# Substitutions in a minibinder against an aldehyde dehydrogenase/enoyl-CoA hydratase

The target is a bifunctional aldehyde dehydrogenase/enoyl-CoA hydratase from Alphaproteobacteria, possibly just one domain of it.

Target sequence: MKDVLRTTGFYFDEVEIGARFETRSRTVTEADLVGFCNLMWMTESLFTDTEHARDGAAAHGRVVPGVMVYAMAEGLLTHTMEGTGLAFLHADFSVKGPTFVGDTIHVEVEIIEARLTSRPGRGLVRSRNRVLKADGSECIVYEPLRMLRQLNATQ

Starting binder: SIVTADGEEVDMDELLPEPKNDEEKNVKEALAKFIEAGFLKPEEAKELFEKAVESGNPNLYLLFYI

Here is the predicted structure of the unmutated complex.
């Protein structure tokens, strides 16, 4: 179908070990932080009180919970799995440093494992996802294992 | 050594015990970044490290608590 542009995410057939891509950037806002913490009941002073135990740290602003960084990273990636993502199976996580309101983040992805299983029409893909600030520093790194649909399943 | 937001020099090897595996090593390195950023004082980072180790899953503990 040469004349029809596809709007789905990546099929298993389209990824290979060592392939890399990155998302758009997005700035984390105070509204994002407040909304997430209220929705998720993360109301500890650490996230909700700008005066909490913060000697000399006012220039850095409000810290963003690690789980919120992960959630926003997945939000930046949803288009890559539209119609082709079948399952999220596992992930390893590493917090690398703080993320603050006002930081602009994006995700760099490298495919590190890609293999078929005994089930037809799908494959397993593991990637290394680096959530980065504008200056290149890492917020979190995680390695999700996902199942993606094959485009051309011959068996 | 790292330098806190207040200019104090901190030796992470003196502050925290020797990590026994890669997870603890990662947590120690991450906590150094939080100290440098002024988010944590050294004594707060020490307490978090100890709790992360006690949890049995140091990387996951840090993800949820900081």

All structures and binding effects here are computed and would need experiments to confirm them.

## Candidate 1

Problem: Can you tell me whether the binder substitutions F34R and A37S damage the interface?

Solution: Yes, predicted binding suffers badly, so the starting sequence remains the working design. Binder F34 lies against target V95, G97 and P98, while A37 meets target F100. Polar replacements probably suit this greasy surface poorly, and no reliable complex emerges.

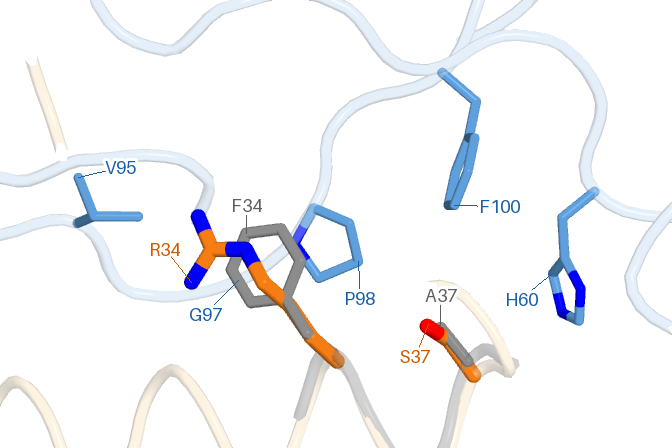
F34R and A37S, overlaid on the earlier pose near target V95, P98 and F100, with old side chains gray, new ones orange and target residues blue. Here and below, any dashes link polar atoms that lie close in one sampled model; some don't hold up in repeat predictions, and the text doesn't count them.

## Candidate 2

Problem: In which direction do F34N and L62I push binding?

Solution: Sharply downward, by prediction, so both are dropped. The binder finds no dependable placement. Both original residues touch target V95; isoleucine keeps position 62 hydrophobic, making the small, polar N34 the likelier culprit.

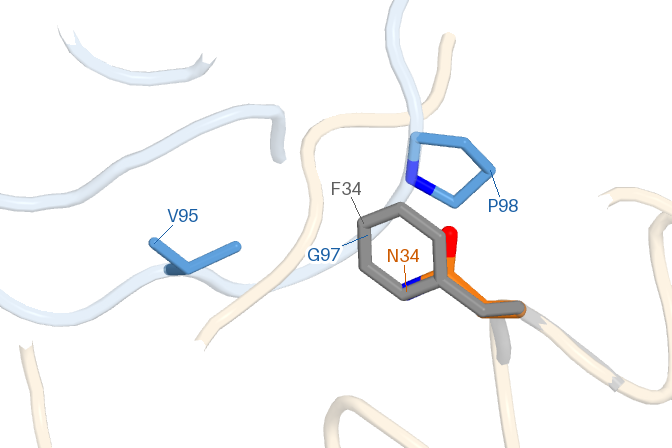
F34N, overlaid on the earlier pose beside target V95, G97 and P98.

## Candidate 3

Problem: Relative to the working design, would A5R and L62I raise or lower binding?

Solution: Neither; predicted binding hardly moves, and they are not kept. Binder R5 only brushes the target, as alanine does, and I62 still meets target V95. This tolerance points further toward F34N as the trouble in candidate 2.

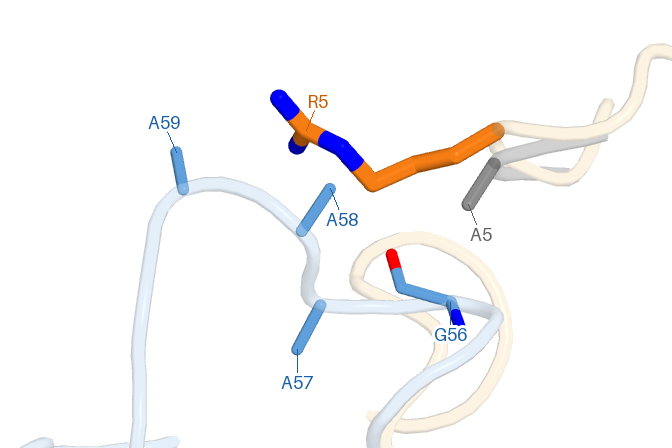
A5R beside target G56, A57, A58 and A59.

## Candidate 4

Problem: Do E44R and Y65H do anything to binding at all?

Solution: Yes, they are predicted to strengthen it, and both join the working design. The contacts do not explain why: binder position 44 has no lasting contact either way, and H65 skims target L46 and F47 where tyrosine skims L46.

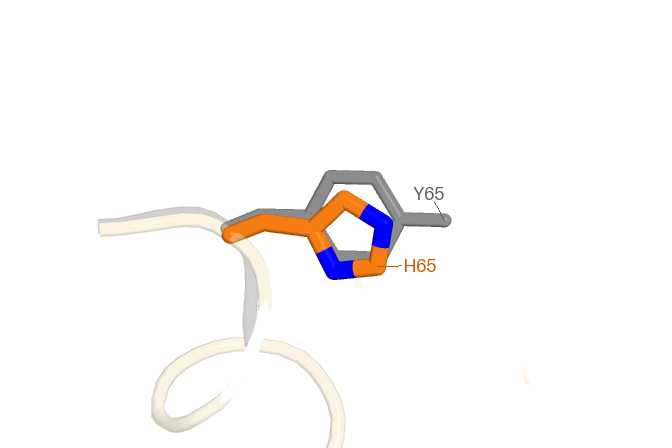
Y65H, with no target residue near enough to draw.

## Candidate 5

Problem: I'm worried N26F, L40M, K41R and I66Y might wreck binding. Should I be?

Solution: Yes, binding is predicted to worsen greatly, and all are discarded. No convincing complex forms. Phenylalanine cannot make binder N26's side-chain hydrogen bonds to target V95 and K96, and tyrosine may crowd the backbone pairing of binder position 66 with target G66. Blame cannot be assigned individually.

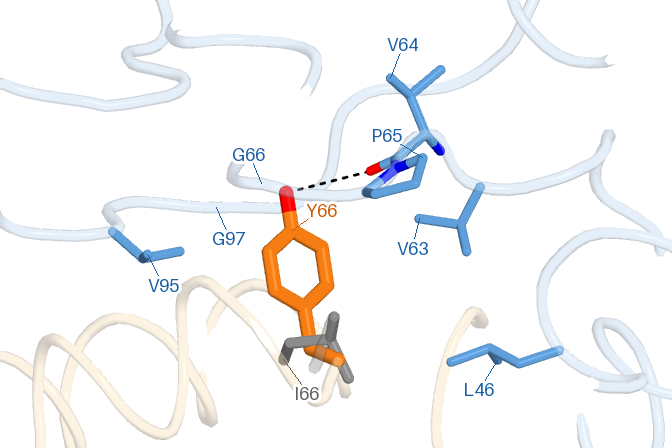
I66Y among target L46, V63, P65, G66 and V95.

## Candidate 6

Problem: True or false: F39V and I66L make this a weaker binder.

Solution: False, it is modelled as stronger, and both carry forward. In the binder's loop, V39 keeps target V63 and F100, adds P98 and gives up L46, G61 and R62. Binder L66 also leaves target L46 but retains its backbone hydrogen bond to G66. Fit may matter more here than contact area.

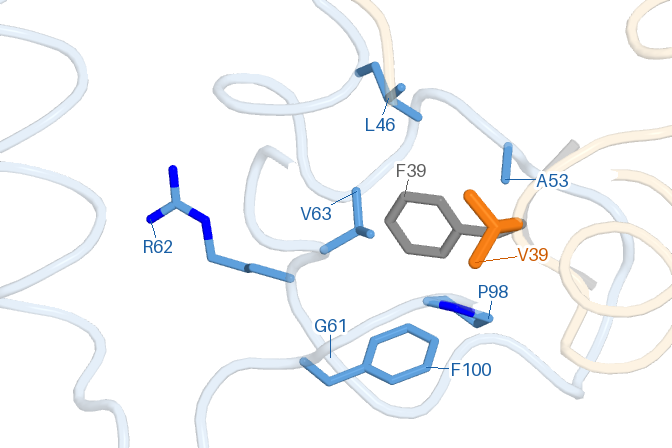
F39V near target L46, V63, P98 and F100.

## Candidate 7

Problem: Would V27A, F34Y, N59G and F64L harm the interface?

Solution: No, predicted binding benefits, and all four are adopted. Binder Y34 preserves the ring's contacts with target V95, G97 and P98, while A27 stays clear of the target. G59 and L64 loosen contact with target F93 and V67, respectively, yet binder A30 gains V95 and L63 gains I140. Smaller side chains may let the helices settle closer.

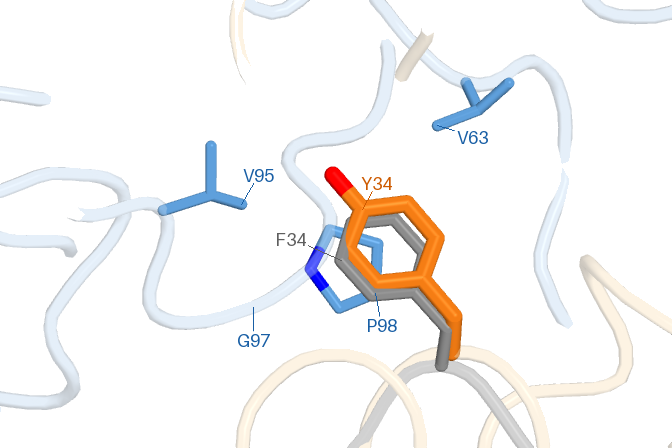
F34Y beside target V63, V95, G97 and P98.

## Candidate 8

Problem: Which way do A30L and A37L move binding?

Solution: Far downward in the prediction, so neither stays. On the binder's first helix, L30 still touches target V95 and K96, but L37 shifts from F100 to P98. Binder Y34 and L62 both lose target V95, suggesting that the added bulk props the surfaces apart.

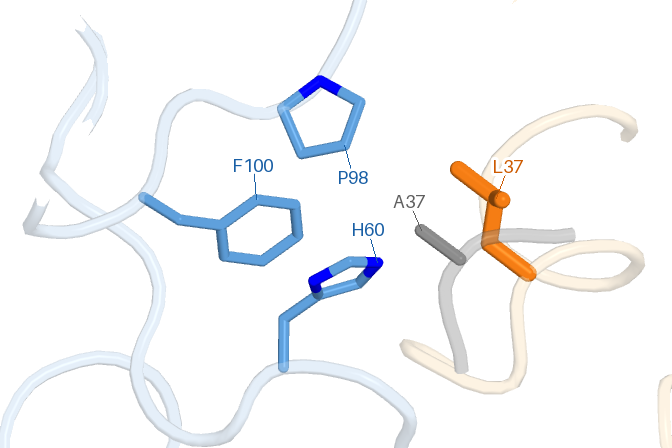
A37L near target H60, P98 and F100.

## Candidate 9

Problem: Should K33R, E36R, L40E and L64I raise or lower binding against the working design?

Solution: Lower it greatly, the prediction says, and they are rejected. The binder cannot be placed reliably. Beforehand, K33 rests on target G97 and the other three only graze the target. A new charge at binder position 40, near hydrophobic target L46, could be costly, but the cause is unresolved.

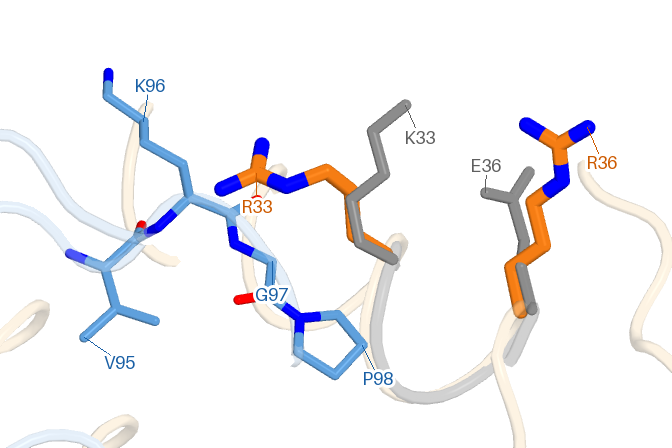
K33R and E36R, overlaid on the earlier pose near target K96, G97 and P98.

## Candidate 10

Problem: Do A37G and L63K have any effect on binding?

Solution: Yes, they weaken predicted binding severely and are set aside. No credible complex appears. Binder L63, on the third helix, nestles among target G66, V67, F93, V95 and I140, where lysine would probably bury a charge. Glycine also removes the methyl group facing target F100 and may loosen the first helix.

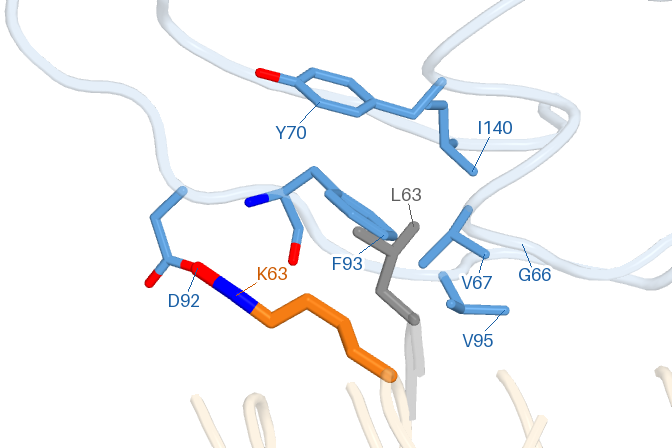
L63K among target G66, V67, F93, V95 and I140.

## Candidate 11

Problem: Should I worry that V39F and L63F might ruin binding?

Solution: Yes, a large loss is predicted, and the working design stands. Binder F39 spreads onto target H60, G61 and R62. F63 reaches target Y70 but loses V95, I140 and the backbone hydrogen bond to V67. Although hydrophobic, the ring seems too large for leucine's site.

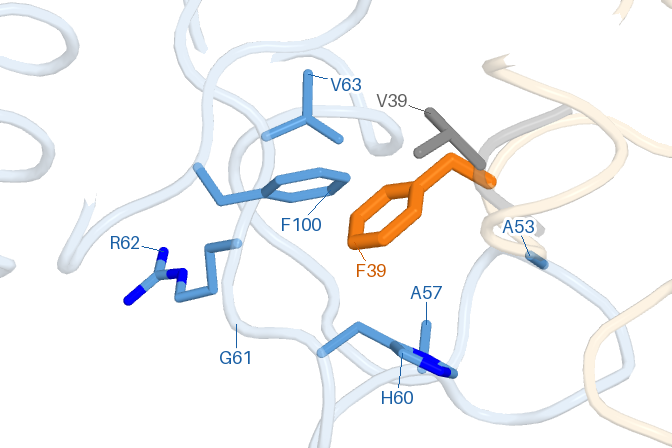
V39F near target H60, G61, R62, V63 and F100.

## Candidate 12

Problem: True or false: L62I and L66F weaken the binder's hold.

Solution: True, the modelled hold is much weaker, so both go. Binder I62 keeps target V95 and F66 gains L46, but binder L63 loses target I140 and its backbone bond to V67. Since L62I seems harmless in candidate 3, the ring at 66 is the likelier source of disruption.

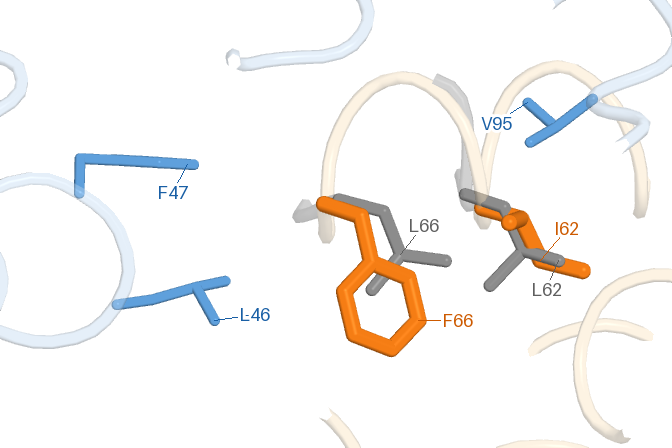
L66F and L62I with target L46, F47 and V95.

## Candidate 13

Problem: Could you say whether V39F and L66I damage the interface?

Solution: Yes, predicted binding suffers, and neither is retained. Binder position 39 still meets target V63 and F100, and position 66 still bonds to G66, so the contacts offer no explanation. The result does agree with candidate 6, which it reverses. The milder loss than in candidate 11 also casts suspicion on L63F there.

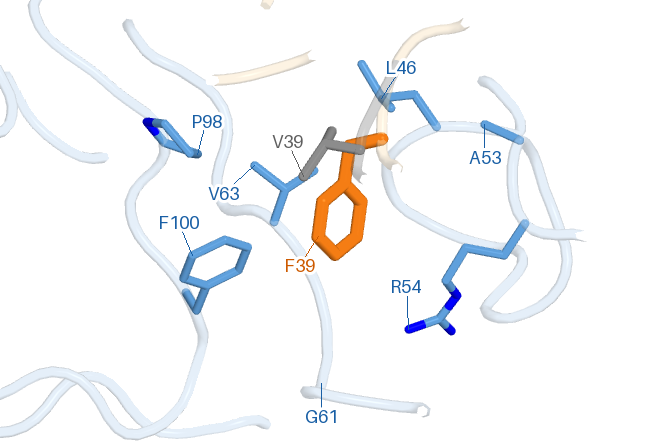
V39F beside target L46, V63, P98 and F100.

## Candidate 14

Problem: In which direction do A5P and D6S shift binding?

Solution: Upward, as computed, and both enter the working design. Binder P5 trades target G56 for D55 and A58. Binder D6 sits near the equally negative target D55, whereas S6 hydrogen-bonds to it, as binder T4 and the G38 backbone now do too. Replacing repulsion with hydrogen bonds plausibly helps, and proline may steady the loop.

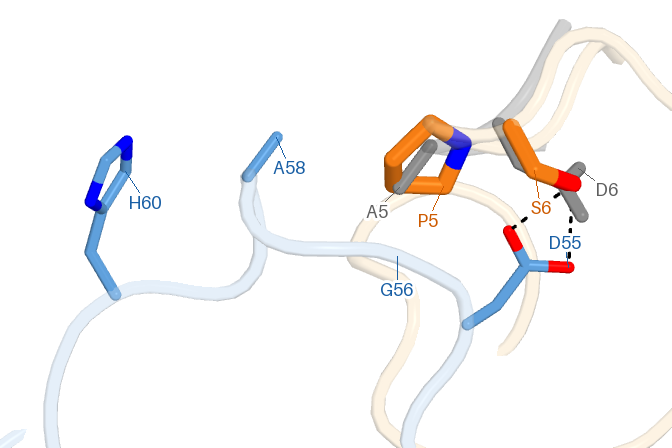
A5P and D6S beside target D55, G56, A58 and H60.

## Candidate 15

Problem: Compared with the working design, would E8M and L62W raise or lower binding?

Solution: Lower it, by prediction, so they are left out. Binder M8 removes another negative charge near target D55, and W62 still touches V95. However, binder A30 and L63 lose that valine. Tryptophan may crowd its neighbours, outweighing the charge relief and binder N26's regained hydrogen bonds.

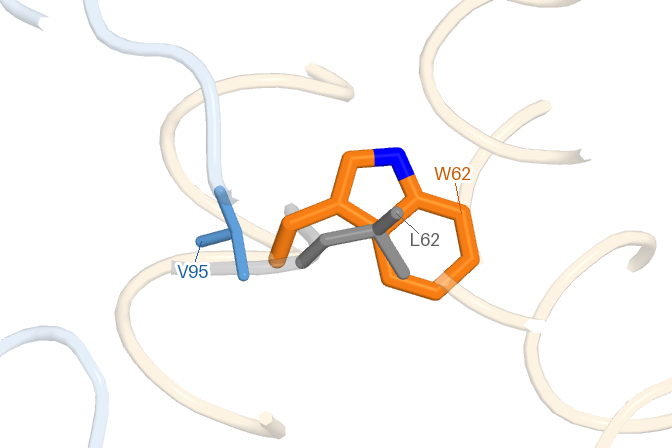
L62W beside target V95.

## Candidate 16

Problem: Do A30V, Y34F, G38H and L63Y change binding at all?

Solution: Yes, predicted binding weakens greatly, and none is kept. Binder V30 and F34 preserve their contacts, but H38 loses glycine's backbone bond to target D55. Y63, like F63 earlier, gains target Y70 while losing V95, I140 and the bond to V67. Either enlargement, at 38 or 63, could be responsible.

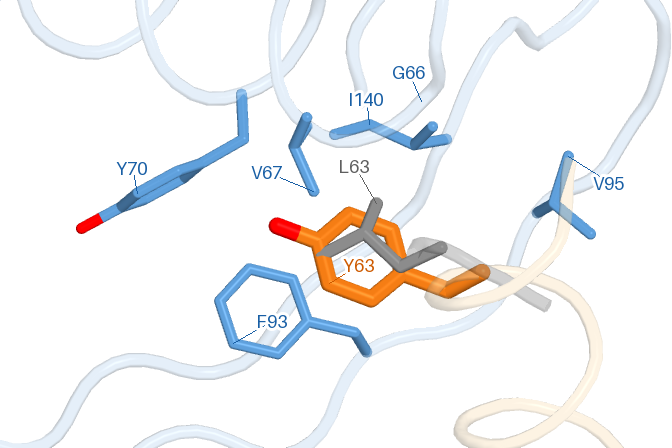
L63Y among target V67, Y70, F93, V95 and I140.

## Candidate 17

Problem: I'm concerned L64P and H65F might spoil binding. Is that justified?

Solution: Yes, binding is expected to worsen, and both are declined. Binder F65 settles against target E44, while P64, like leucine, only grazes the target. Binder L62 and L63 lose target V95, and L63 also loses I140. Proline, lacking a backbone NH, may distort this end of the third helix.

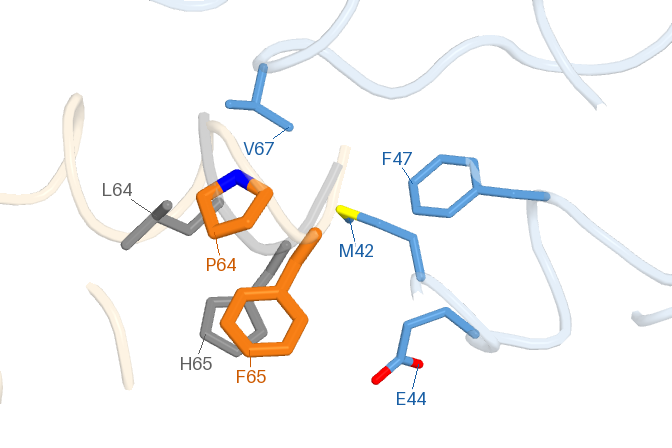
H65F and L64P near target M42, E44, F47 and V67.

## Candidate 18

Problem: True or false: P5V, Y34F, G59N and L66I reduce binding.

Solution: True, it is predicted to fall, so the working design is unchanged. Binder F34 keeps its contacts, N59 gains firmer contact with target F93 and S94, and I66 regains L46. But V5 loses proline's close fit to target D55 and A58, and binder S6 loses its backbone bond to D55. Loosening that loop may outweigh the gains.

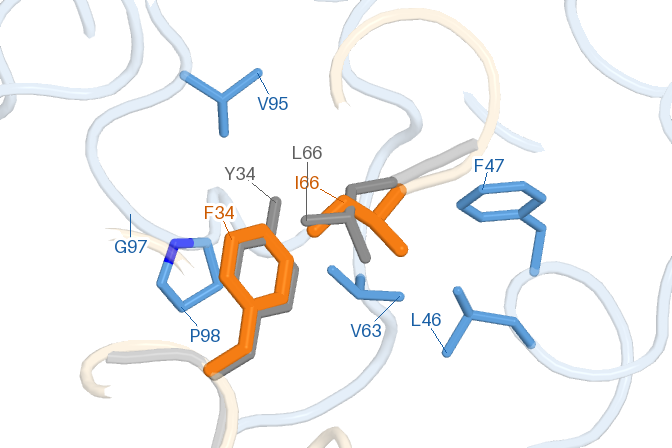
Y34F and L66I near target L46, V63, V95, G97 and P98.

## What this target wants

The best design is candidate 14, predicted to bind far better than the start through a confidently modelled interface. It carries A5P, D6S, V27A, F34Y, F39V, E44R, N59G, F64L, Y65H and I66L.

Final binder: SIVTPSGEEVDMDELLPEPKNDEEKNAKEALAKYIEAGVLKPERAKELFEKAVESGNPGLYLLLHL

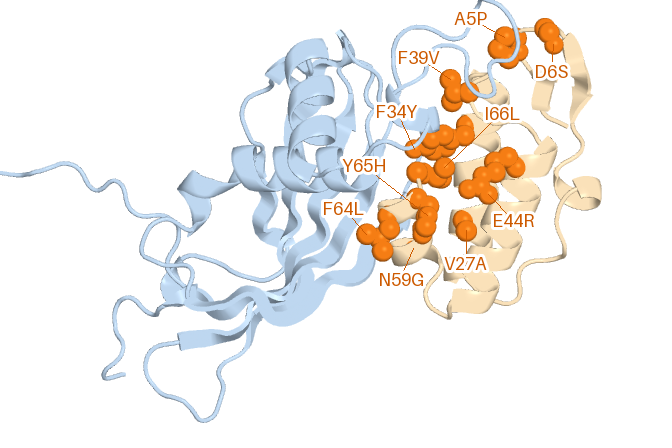
The final complex, with the target pale blue, the binder pale orange and side chains that differ from the start as orange spheres.

Because substitutions come in groups, preferences at single positions are inferences. The predictions favor a closely fitted hydrophobic centre around target V95: leucine at binder position 63, an aromatic ring at 34, leucine at 62 (isoleucine is tolerated in the starting design), and small alanines at 30 and 37. They prefer binder V39, facing target F100, together with L66, whose backbone pairs with target G66. Around target D55, they favor binder P5 and the hydrogen bonds of T4, S6 and G38.

They discourage arginine or asparagine at binder position 34, charge or rings at 63, rings at 66, tryptophan at 62, added bulk at 30, 37 or 38, proline at 64, and an acidic residue at 6.